Binding a strand and helix surface on acylphosphatase with an antibody Fv

This site on acylphosphatase posed a mixed chemical problem. Its strands placed acidic side chains beside hydrophobic ones, next to a helix bearing several polar groups. Covering such a surface strips water from it, and buried polar atoms generally need new partners. All structures and binding effects described here were inferred by computation rather than observed in an experiment.

Target: MDKKKRVHLIINGMVQGVCFRMETQRTAKSEGVFGWVRNLSNGDVEALLEGDEDAVNAVIQWCHQGPSFSRVDEVIIEDQEYQGEFQDFKITY

Starting Fv: VH: EVQLVQSGAEVKKPGESLKISCKGSGYSFDYHWIAWVRQMPGKGLEWMGMILPIVNVIRYSPSFQGQVTISADKSITTAYLQWSSLKASDTAMYYCARVDQFLGGAMLYWGQGTLVTVSS VL: DIVMTQTPLSSPVTLGQPASISCRSSQSLLDRNGETKLSWLQQRPGQPPRLLIYKVSNRLSGVPDRFSGSGAGTDFTLKISRVEAEDVGVYYCMQKLGQTYTFGGGTKVEIK

This is the structural model for those sequences.
């Protein structure tokens, strides 16, 4: 049984207008990770990921790559206490 | 307190392999980038690359891509810099440093350095 | 590749007098978020580098207030208002724009 994990991400770079949110949602769902992803007005992408530690780490690793037309310059990771708050992974606004 | 402790000085011959280490303590090792910085004798600082241990993401300077291997072992909170075949031009001081993303990626904590000497 | 050019290469200074170190980048360091990730490091003889200033002008806790950083875009300056004997060493600017880092070539501050 894997440890539970919750992380807040700020994803910095050429990351908007490149399907980043949709691909994050797709990746999170395939890994069984819950939470949300959204665009910020400053051009960053923000995400909250919650689930099994290995699954959350897989999504974080993917976020450093991003979709083909993106360029991810930095992913800022803040570890948080697991809440069990989410039942799906949504794109929010 | 945060500490980065590097392995001791090395004297090597050209063609030999080498792996030097940087052990972090006093912080959450997995969640911070560890950078490697070269300083050739009498010269300035050169960023070689860095690793984020939690997800094993590695970024190399273009000048060092394919020249060295950066790795980490989370279980012993240690980052590594490795050569498969040393050259005399690899003679330098090598530093590890912890990157602080909340300080704009500044390198706040530094190891003491590992002197590598490669000569016939 | 962003090239960081420091001047002067060497700055001999009389004790108690000011020193000014310039760092120029080959392109603007202002990122799309409005931040400039430019740091200044000090390396005393025989010692590892030490962070002095981050994000252009933010002095790290414990760094004397005689050190100050300024600048924007492509031009940045580190000033030491009154050089003391302990300030002898080499000073480096360092930038992070995108995924990689580059250092300036260094400026040696020495007492004449």

Numbering runs sequentially along each chain. Binder residues are marked heavy or light, and unmarked residues belong to the target. Each step was compared with the parent, meaning the best design up to that point.

Step 1 was heavy V55I in CDR-H2. The valine rested against helix residues N57, I60 and Q61, and its backbone hydrogen-bonded to Q61. The variant was predicted to associate far less readily than the parent. It had no reliable pose, but the result suggested little room for even one extra carbon.

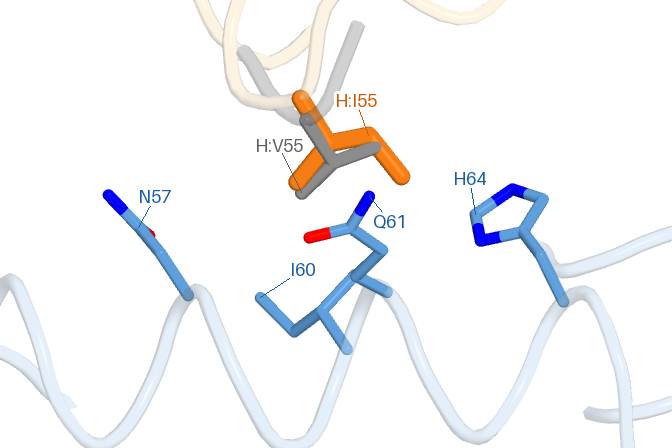
Heavy V55I beside target N57, I60, Q61 and H64, with the old side chain gray, the new one orange and target residues blue. The close-ups each come from a single predicted structure, whose polar contacts are dashed; the description keeps to bonds found in a majority of the models.

Step 2, light Q99Y in CDR-L3, replaced a glutamine that hydrogen-bonded to the V72 backbone and lay against D73. The computed effect was strongly unfavorable. The binding geometry became uncertain, perhaps because a rigid ring could not reproduce the flexible amide's approach to the strand.

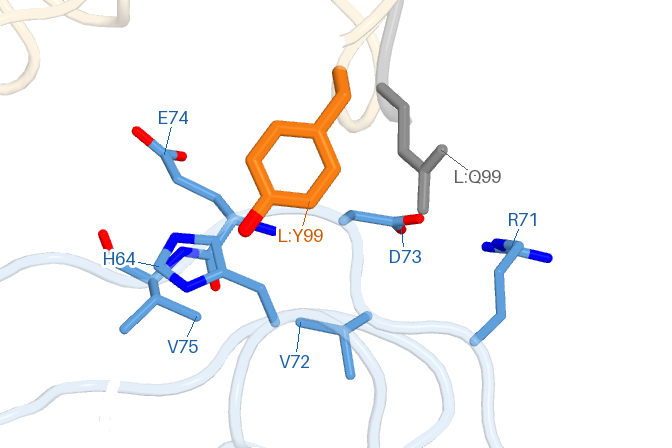
Light Q99Y laid onto the parent's pose, near target R71, V72 and D73.

Step 3 combined heavy F102T in CDR-H3 with light G98N in CDR-L3. The phenylalanine leaned on I76, while the glycine grazed D73. Introducing both gave much looser predicted binding and no dependable pose. Lost hydrophobic contact or crowding at the glycine could have been responsible, but the two were not separated.

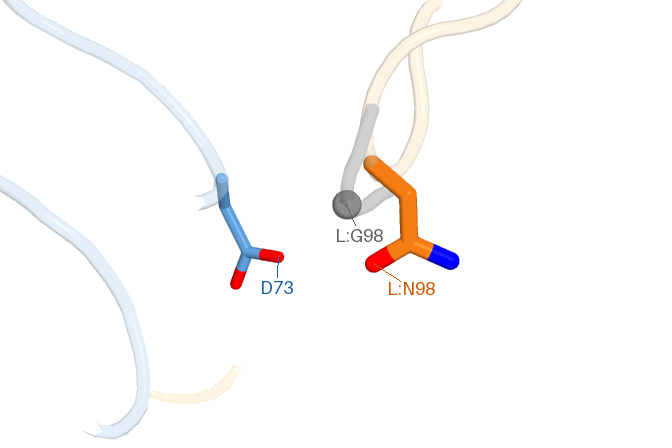
Light G98N beside target D73.

Step 4, heavy V55Q, returned to the valine on N57, I60 and Q61. Here was the deal: the model had it binding far worse. No clear placement emerged, and a long polar side chain was probably a poor substitute for a compact hydrophobic one.

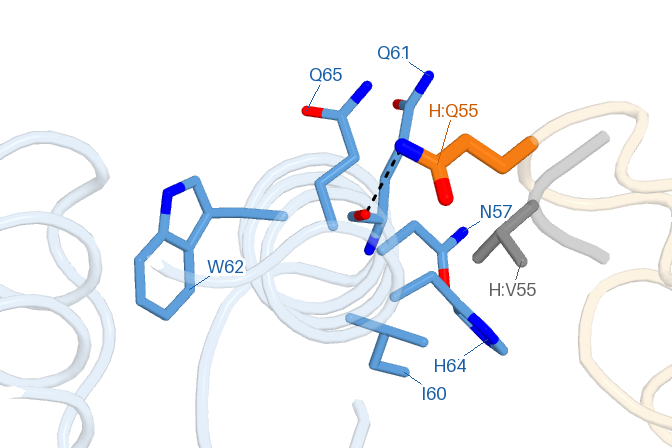
Heavy V55Q among target N57, I60, Q61 and H64.

Step 5 was light R32S in CDR-L1, where arginine lay against G13 and hydrogen-bonded to its backbone. This variant was expected to associate much less readily. Its pose was unresolved, and serine plausibly lacked the necessary reach or charge.

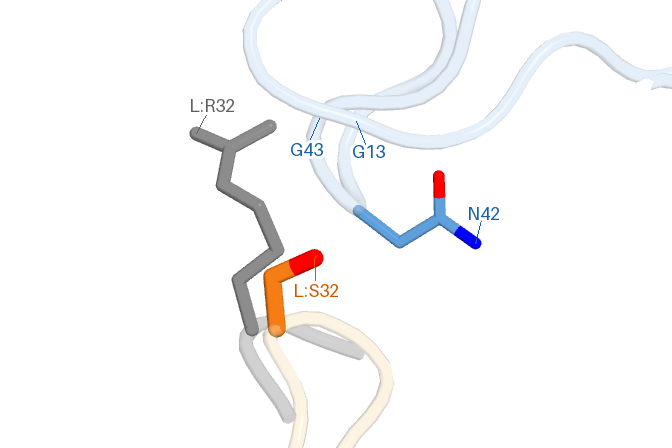
Light R32S superimposed on the parent's pose, with target G13, N42 and G43.

Step 6 paired light R32T with light G98L, changing the arginine on G13 and the glycine skimming D73. The prediction was heavily unfavorable, without a trustworthy pose. Losing arginine might have sufficed, given step 5, although leucine could also have contributed.

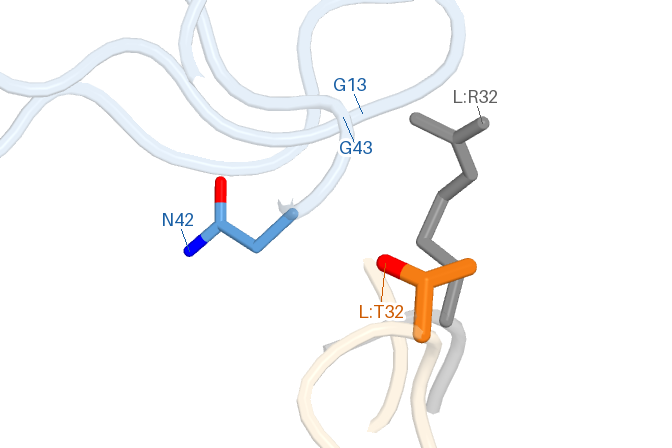
Light R32T laid onto the parent's pose, near target G13, N42 and G43.

Step 7, heavy F102Y, added a hydroxyl to the ring contacting I76. With it came far looser modelled binding. The Fv could not be placed with confidence, so one can only infer that the hydroxyl lacked room or a polar partner.

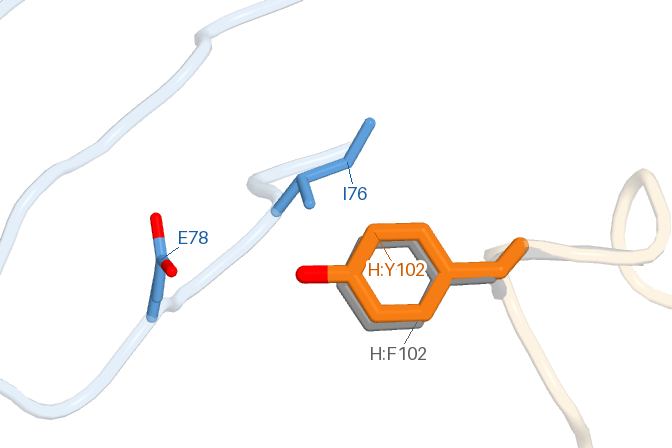
Heavy F102Y overlaid on the parent's pose, beside target I76 and E78.

Step 8, still built on the starting design, combined heavy G105S in CDR-H3 with light K37R in CDR-L1. The glycine had no persistent contact, and the lysine formed a salt bridge with E74. The upshot was better predicted binding, and this pair became the parent. Arginine kept the bridge, while serine added a hydrogen bond to E74. Heavy R59 also gained a bond to the V72 backbone, and light N33 switched its bond from D44 to N42. Satisfying the E74 carboxylate more fully probably helped, though neither mutation could be credited alone.

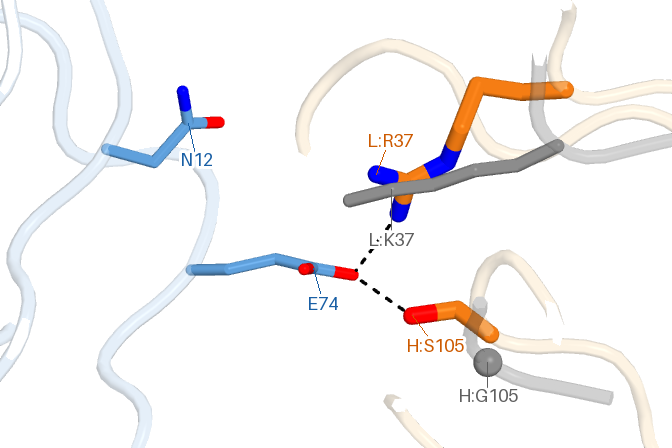
Light K37R and heavy G105S with target N12 and E74.

Step 9 was light D31H, at a CDR-L1 aspartate with no lasting target contact. The variant was predicted to associate less readily and was dropped. Histidine touched and hydrogen-bonded to N12, and heavy Q101 met I76, but the bonds from heavy R59 to V72 and light N33 to N42 disappeared. The gains apparently did not repay the losses.

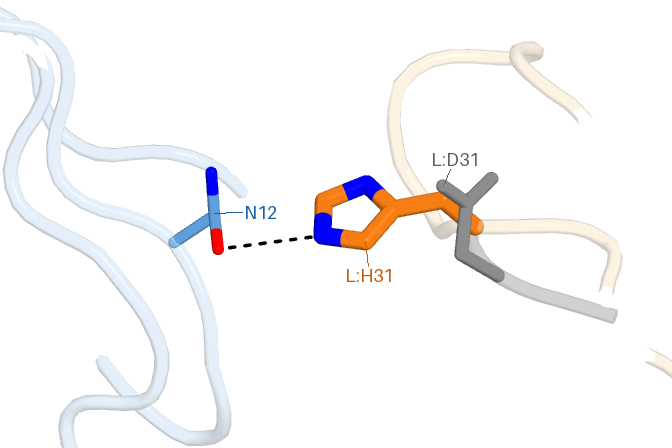
Light D31H beside target N12.

Step 10, heavy R59H in CDR-H2, replaced an arginine bonded to the backbones of H64 and V72. The computed effect was unfavorable. Histidine held no stable contact, presumably being too short to span helix and strand. Heavy Q101 picked up I76 and a bond to the I77 backbone, and light R32 met N42, but these did not compensate.

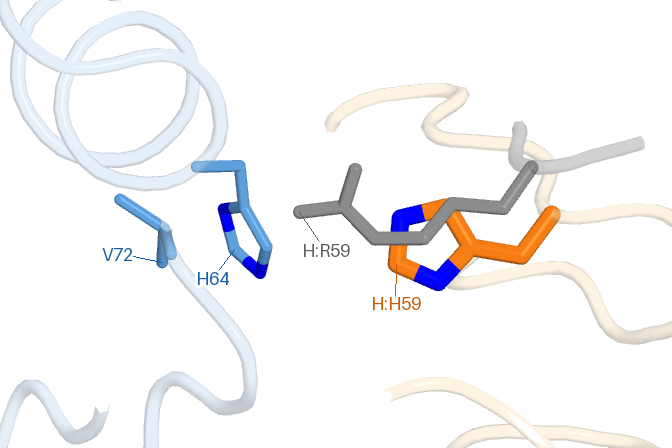
Heavy R59H with target H64 and V72.

Step 11 joined heavy V55N, at the helix-facing valine, with light L97F, at a CDR-L3 leucine that brushed D73. Putting both in loosened predicted binding greatly and left no credible pose. That fitted the valine's earlier sensitivity, although the added ring's share remained unknown.

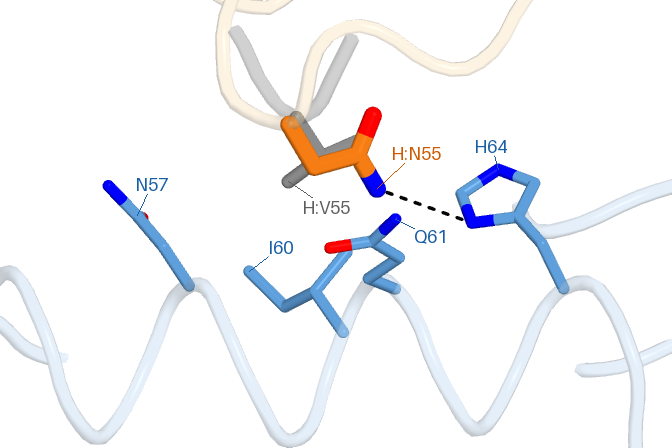
Heavy V55N near target N57, I60, Q61 and H64.

Step 12, light R32G, removed the side chain bonded to the G13 backbone. Put simply, it was expected to bind far worse. Again no pose was convincing. Serine, threonine and glycine all lacked arginine's length and charge, a plausible common explanation.

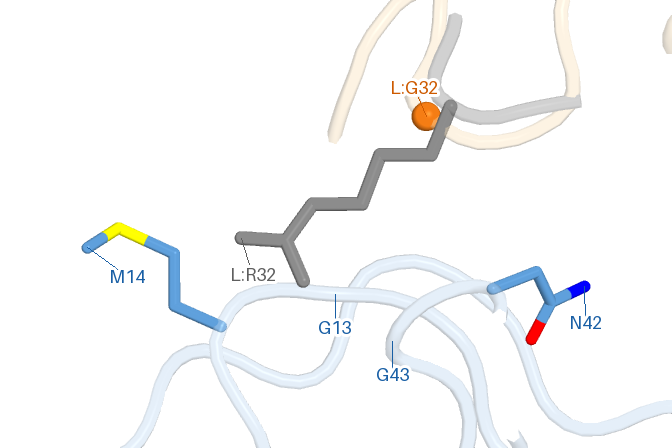
Light R32G laid onto the parent's pose, with target G13, M14, N42 and G43.

Step 13 was heavy I54L in CDR-H2. In the step 8 parent, this isoleucine only skimmed K5, N57 and I77. The variant was predicted to associate far more readily and became the parent. Leucine kept those glancing contacts and added one with I60, while heavy Y31 gained a hydrogen bond to D79 and light Q99 settled against R71. Moving the side chain's branch point may have seated the Fv better, since leucine's own contacts hardly explained so large a gain.

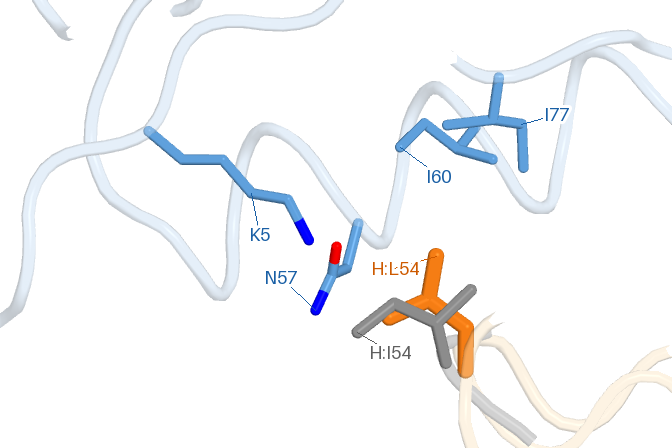
Heavy I54L among target K5, N57, I60 and I77.

Step 14, heavy L103R, changed a CDR-H3 leucine that made no consistent target contact. The prediction was favorable, and the mutation was carried forward. Arginine made none either, so contacts did not explain the result. Longer-range attraction to the acidic target was one possibility.

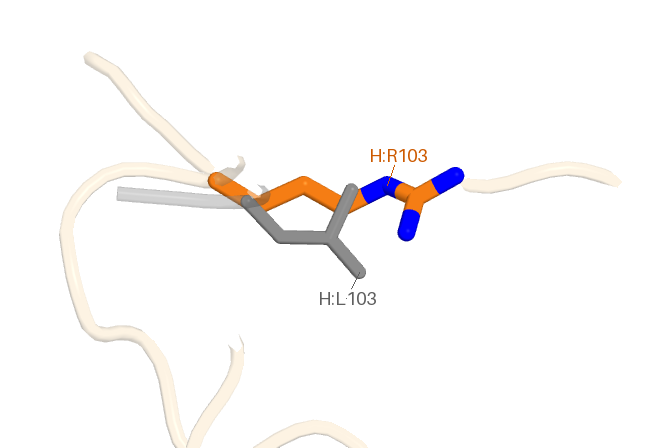
Heavy L103R, with no target residue close enough to be drawn.

Step 15 was light Q99R, at the glutamine that touched V72 and bonded to its backbone. Introducing it gave much looser computed binding, and the parent stayed. Yet arginine kept that bond and contacted R71 and D73, while light R32 gained a G13 backbone bond and contact with G43. Repulsion from R71 or excess bulk might have mattered, but the contacts alone did not account for the drop.

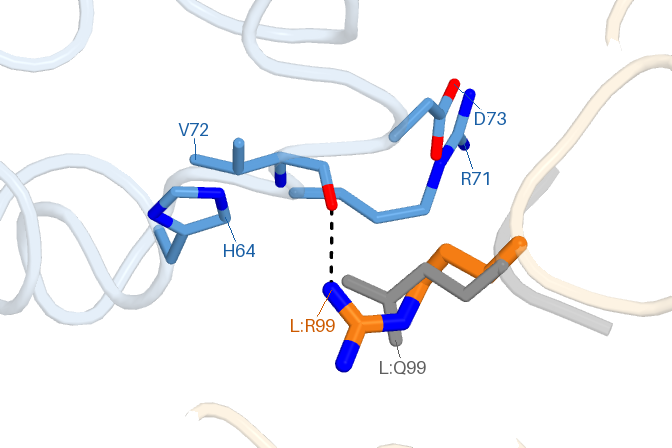
Light Q99R near target H64, R71, V72 and D73.

The best design was the step 14 variant, carrying heavy I54L, heavy L103R, heavy G105S and light K37R. It had a confidently modelled interface and was predicted to bind far better than the start.

Final Fv: VH: EVQLVQSGAEVKKPGESLKISCKGSGYSFDYHWIAWVRQMPGKGLEWMGMILPLVNVIRYSPSFQGQVTISADKSITTAYLQWSSLKASDTAMYYCARVDQFRGSAMLYWGQGTLVTVSS VL: DIVMTQTPLSSPVTLGQPASISCRSSQSLLDRNGETRLSWLQQRPGQPPRLLIYKVSNRLSGVPDRFSGSGAGTDFTLKISRVEAEDVGVYYCMQKLGQTYTFGGGTKVEIK

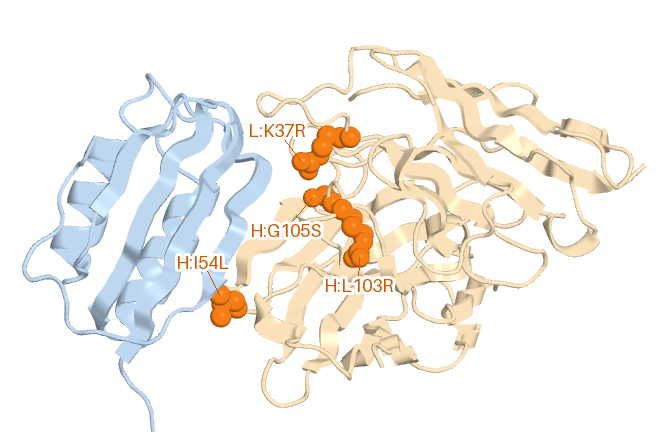
The whole final complex, with the target pale blue, the binder pale orange and side chains differing from the start as orange spheres.

Against the helix, the predictions favored compact hydrophobic side chains at heavy V55 and heavy V57, with heavy W33 on H64. Along the strands, they favored leucine at heavy 54 beside I77, phenylalanine at heavy 102 on I76, and heavy Y31 covering I77 while bonding to K5 and D79.

The preferred polar arrangement surrounded E74 with light R37, light K96 and heavy S105. Long side chains at heavy R59, heavy Q101 and light Q99 reached the target backbone, and light N33 bonded to N12 and D44. Arginine was also favored at heavy 103 and light 32, although neither showed a steady contact in the final model.

The predictions argued against larger or polar residues at heavy 55, a ring hydroxyl at heavy 102, shorter side chains at heavy 59 or light 32, histidine at light 31, and bulkier replacements for light Q99, even when these offered new contacts.